Substitutions in a nanobody designed against a Streptomyces STAS domain protein

Target, a STAS domain-containing protein from Streptomyces: MLQLIGRRDDLVIAALEGEVDFSTSERVRAAGELLLADCRCLVLDTASLTFIDSSGITALLTLWHRLHQQQGALVLAIPDAALRQRMRYLGLDNILCVTTTLHDALAQAQVLTTAPRPRLLQGEAGPT

Starting nanobody, numbered sequentially along the chain: QVQLQESGGGLVQAGGSLRLSCAASGRYLMYFALGWFRQAPGKEREFVATIAPGDGSTYYTDSVKGRFTISRDNAKNTVYLQMNSLKPDDTAVYYCAAEFALGDPSSRESEYQYWGQGTQVTVSS

All structures and effects described here are computational predictions, and none has been confirmed by experiment.

1. The substitutions R27->T in CDR1 and L102->S and S106->D in CDR3 are together predicted to impair binding severely. In the starting design, R27 forms a salt bridge with target E17 and a hydrogen bond to S48, while binder L102 rests against target L11, L106 and Q110. Binder S106 has no stable partner. The variant cannot be placed reliably, perhaps because it gives up both a charge pair and a hydrophobic contact.

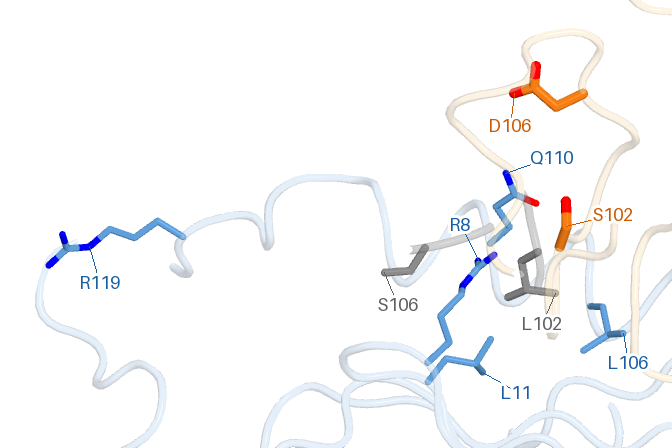
L102->S and S106->D near target R8, L11, L106 and Q110, with old side chains gray, new ones orange and target residues blue. In every panel, a dashed line is a polar contact in that particular model; the text goes by what most predictions agree on, which may be fewer bonds.

2. Y31->I, in CDR1, is strongly disfavored by the calculation. The tyrosine lies against L102 and L106 on a target helix, and replacing it is enough to leave the binding mode uncertain. Hydrophobicity alone appears insufficient: the shorter, branched isoleucine probably cannot cover these leucines as a flat ring does.

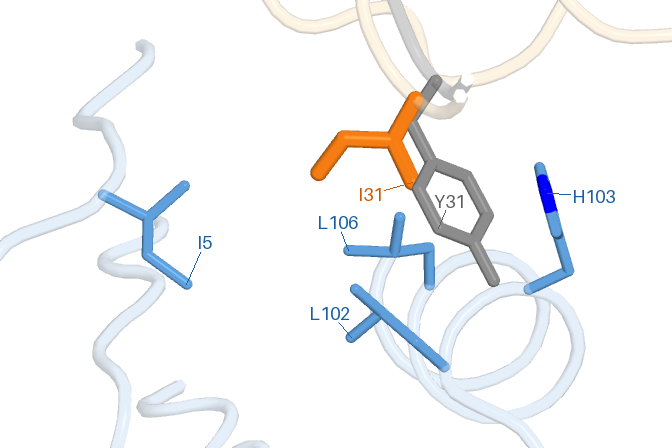
Y31->I beside target I5, L102, H103 and L106.

3. Q113->M, in CDR3, is predicted to be beneficial, and the variant becomes the current lead. Glutamine touches target G6 and hydrogen-bonds to the backbone of R7. Methionine gives up that bond but contacts both L4 and G6, suggesting that this stretch of target strand is better served by a flexible nonpolar side chain.

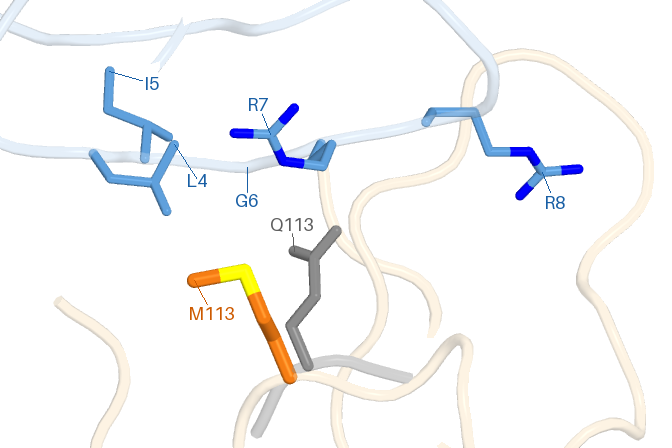
Q113->M along target residues L4 to R8.

4. Combining Y31->R with L102->I is predicted to be highly deleterious, and no dependable complex emerges. Arginine puts a charge where the ring meets target L102 and L106, while isoleucine reshapes the binder's contact with target L11, L106 and Q110. Given step 2, removal of the tyrosine could suffice to explain the result.

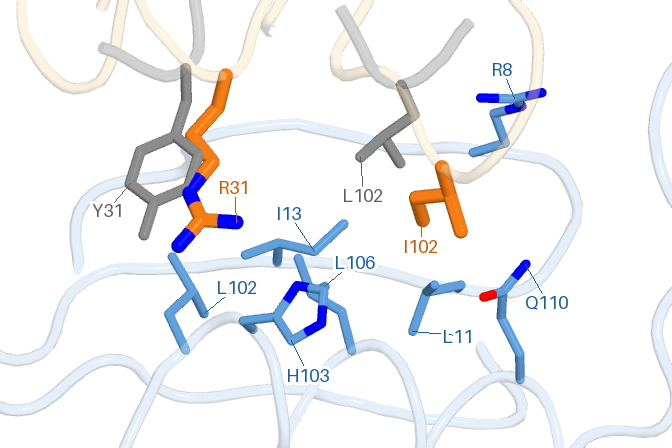
L102->I and Y31->R with target L11, L102, L106 and Q110.

5. The calculation strongly disfavors R27->G, Y28->L and Y114->H together. In the current lead, Y28 of CDR1 nestles against target I5, A15, D45 and L102 and hydrogen-bonds to D45, a bond leucine cannot make. Binder R27 bonds to target S48, and Y114 of CDR3 to the backbone of I5. With all three hydrogen bonds at risk and no trustworthy placement, the cause cannot be narrowed further.

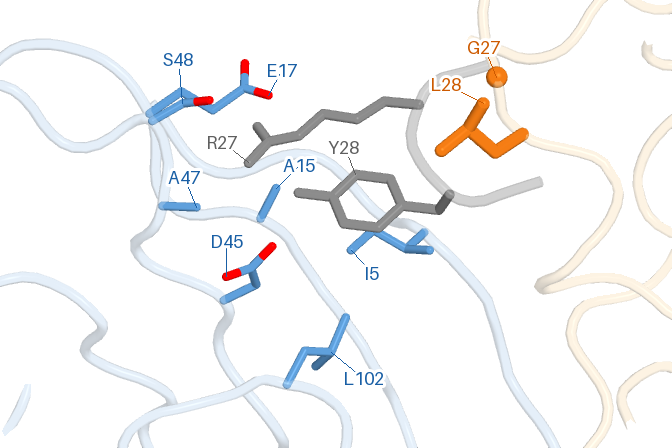
Y28->L and R27->G, overlaid on the earlier pose, near target I5, A15, D45 and S48.

6. D104->E, in CDR3, is predicted to be neutral and is not retained. Both residues hydrogen-bond to target R8 through their own backbone, which plausibly makes the extra methylene group irrelevant.

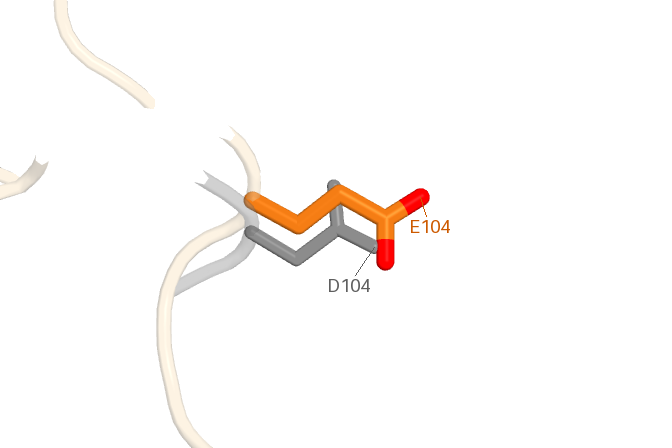
D104->E, with no target residue near enough to be drawn.

7. Y28->E, L102->R and Y114->F are jointly predicted to impair binding greatly, leaving the nanobody without a well-defined position. Glutamate would bring a negative charge next to target D45, and arginine a positive one to the nonpolar patch of target L11 and L106. Phenylalanine lacks the hydroxyl that presumably bonds to the target I5 backbone. Any of these could contribute.

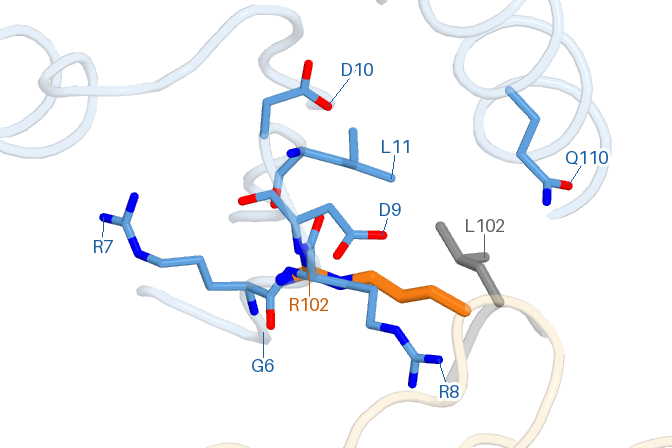
L102->R, overlaid on the earlier pose, near target R8, L11 and Q110.

8. A large deleterious effect is predicted for R27->T with Y28->N. These neighbors supply hydrogen bonds to target S48 and D45. Both replacements are polar, but they are probably too short to reach the same partners, and asparagine offers little surface to target I5, A15 and L102. The modelled complex is unreliable.

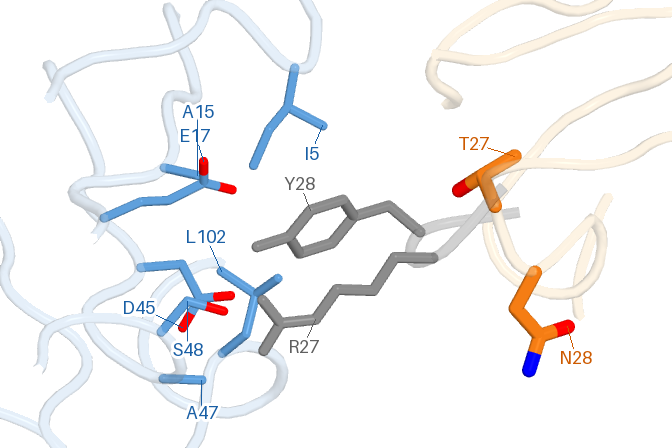
Y28->N and R27->T, overlaid on the earlier pose, near target I5, E17, D45 and S48.

9. Y28->L paired with Y31->E is heavily disfavored by the calculation, which finds no convincing arrangement. CDR1 loses both rings that cover target L102. Leucine stays nonpolar but cannot bond to target D45, and glutamate is a poor chemical match for the leucines of the target helix.

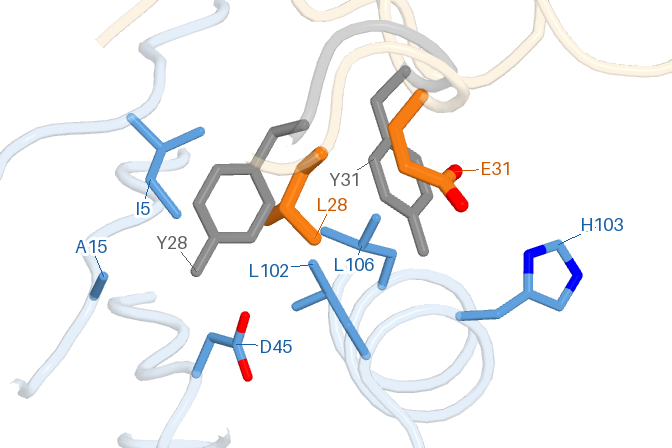
Y28->L and Y31->E with target I5, D45, L102 and L106.

10. Y28->K and F100->L together are predicted to be severely deleterious. F100, in CDR3, lies against target I5, I13 and L106, linking strand and helix residues, and leucine would likely fill this space less completely. Lysine might pair with target D45 but cannot reproduce the broad face of Y28. These explanations remain tentative, since the variant's position is unresolved.

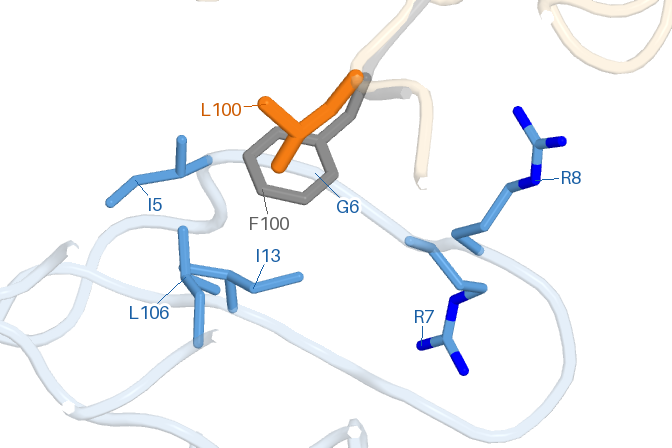
F100->L, overlaid on the earlier pose, among target I5, I13 and L106.

11. D104->G is predicted to be neutral, so the current lead stands. Glycine preserves the backbone hydrogen bond to target R8. Binder F100 and L102 gain backbone bonds to R8 as well, while binder L102 loses contact with target L106. As in step 6, the side chain at 104 seems to matter little.

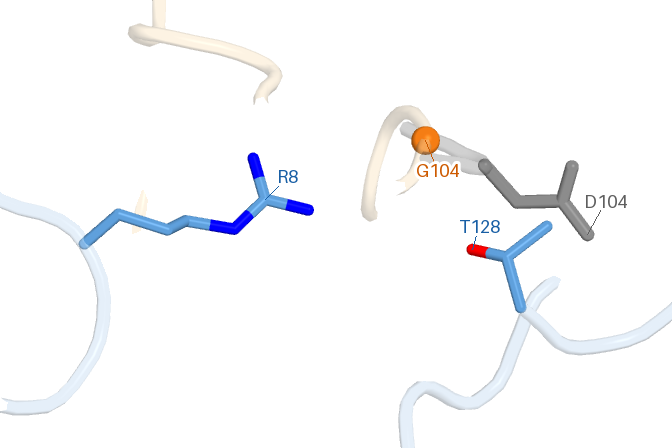
D104->G near target R8 and T128, with the old binder overlaid on the new pose.

12. The pair Y28->E and D104->I is predicted to impair binding markedly, and yields no credible complex. Since binder position 104 accepts both glutamate and glycine, suspicion falls on replacing the Y28 ring with an acid beside target D45. A branched isoleucine might, however, also distort CDR3.

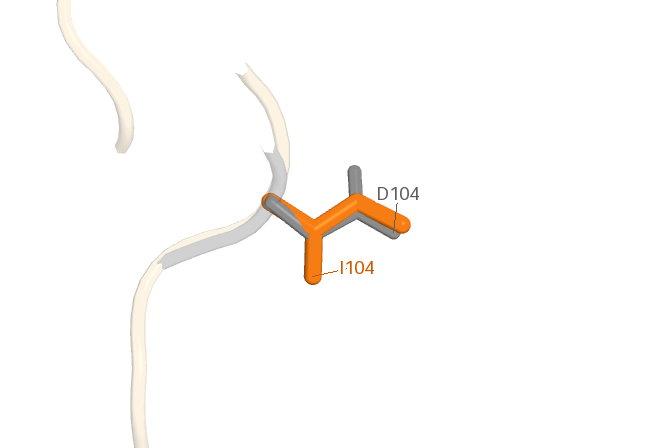
D104->I, overlaid on the earlier pose, with no target residue within drawing range.

13. Three CDR3 substitutions, D104->E, R108->H and E111->D, are favored by the calculation and carried forward. Neither R108 nor E111 has a persistent partner in the preceding lead. Now H108 contacts R119 in the target's C-terminal tail, D111 forms salt bridges with R117 and R119, and E104 touches L120 while keeping its backbone bond to R8. Binder F47, Y59 and D62 also meet the tail. Removing a positive charge may help accommodate its arginines, but no single substitution can be credited, and D104->E alone is neutral in step 6.

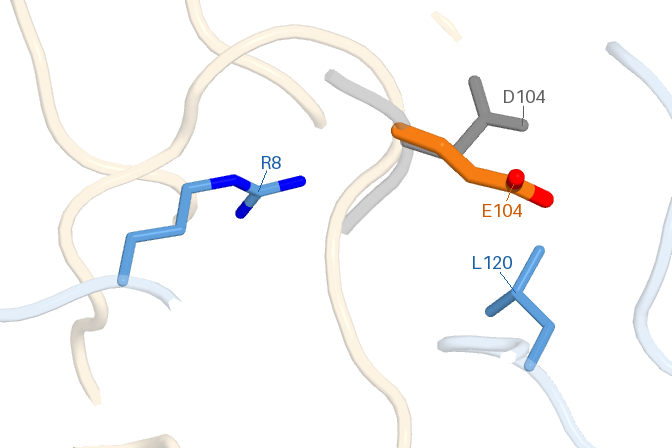
D104->E near target R8 and L120, with the old binder overlaid on the new pose.

14. F32->Y in CDR1, together with L102->I, is predicted to be strongly deleterious. Isoleucine keeps the leucine's contacts with target R8, L11, L106 and Q110. Binder position 32 switches from nonpolar contact with target I5 to a hydrogen bond with its backbone, while Y114 loses its own bond there, suggesting competition between the tyrosines. Bonds from binder F100 to target R8 and from S107 to E124 also disappear. The retained contacts do not clear isoleucine, whose fit may be poorer.

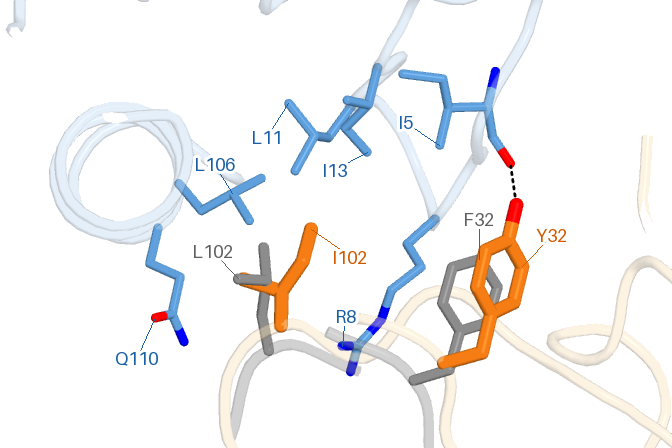
L102->I and F32->Y with target I5, R8, L11 and L106.

15. The calculation disfavors E104->D, P105->Y and Y114->I, all in CDR3, though less sharply than the preceding variant. Aspartate keeps the backbone bond to target R8 but leaves L120, and Y105, like the proline, only grazes the target. Isoleucine cannot maintain the hydrogen bond from Y114 to the target I5 backbone. The nanobody shifts and sheds several tail contacts, so that lost bond is only one possible cause.

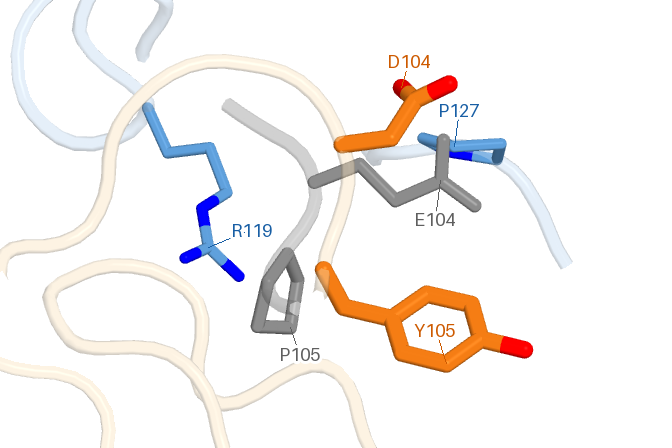
E104->D and P105->Y near target R119 and P127, with the old binder overlaid on the new pose.

16. S57->R in CDR2 and S106->R in CDR3 are predicted to improve binding, giving a new lead. Binder position 57 has no lasting contact before or after. At binder position 106, a hydrogen bond to the backbone of target R119 gives way to a salt bridge with D9 and contact with R8, despite the latter's like charge. The nanobody repositions, and F47, Y59 and D62 release the target's tail. The new charge pair is a plausible source of the gain, although it is not tested separately.

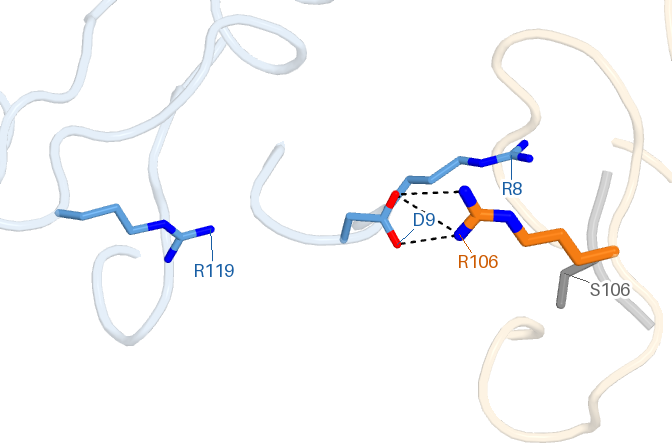
S106->R beside target R8, D9 and R119.

17. F100->D, A101->Q and L102->W, consecutive in CDR3, are predicted to be highly deleterious, with no reliable placement of the binder. Aspartate would put a charge against target I5, I13 and L106. Glutamine enlarges a residue that only brushes target R8, and tryptophan may be too bulky for the site between target R8, L11, L106 and Q110.

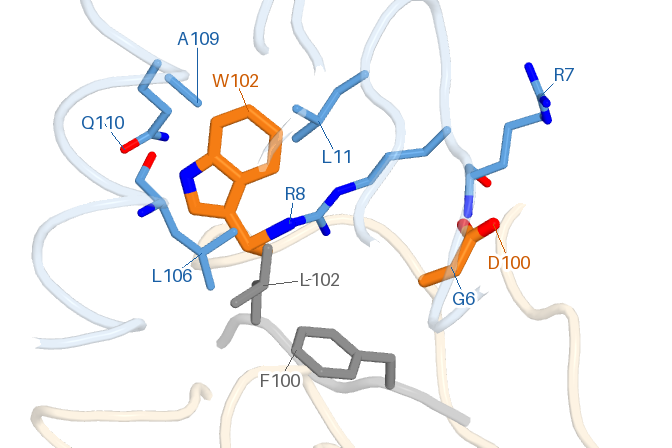
L102->W and F100->D near target R8, L11, L106 and Q110.

The best design is the lead from step 16, which carries S57->R, D104->E, S106->R, R108->H, E111->D and Q113->M. It has a confidently modelled interface and is predicted to bind far better than the starting nanobody.

Its sequence is: QVQLQESGGGLVQAGGSLRLSCAASGRYLMYFALGWFRQAPGKEREFVATIAPGDGRTYYTDSVKGRFTISRDNAKNTVYLQMNSLKPDDTAVYYCAAEFALGEPRSHESDYMYWGQGTQVTVSS

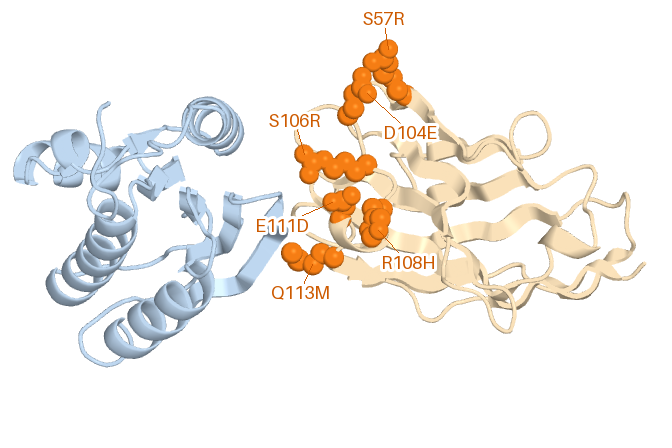
The final complex, with the target pale blue, the binder pale orange and side chains that differ from the start as orange spheres.

For this target, the predictions favor an aromatic and aliphatic core covering strand residues I5, L11, I13 and A15 and helix residues L102 and L106. The binder supplies it through Y28, Y31, F32, F100 and L102, with Y28 also bonding to target D45. Only Y31 is shown to matter by a single substitution; evidence for the others comes from combinations.

Around this core, the favored designs place a flexible nonpolar residue at binder position 113 against target L4 and G6, and keep hydrogen bonds from R27 to target S48 and from Y114 to the I5 backbone. The best design pairs binder E99 with target R8 and binder R106 with target D9. Position 104 holds R8 through its backbone and accepts aspartate, glutamate or glycine, while contacts with the target's tail appear dispensable. The predictions argue against shrinking the core rings, introducing charge into the core, or assuming that a conservative substitution there is harmless.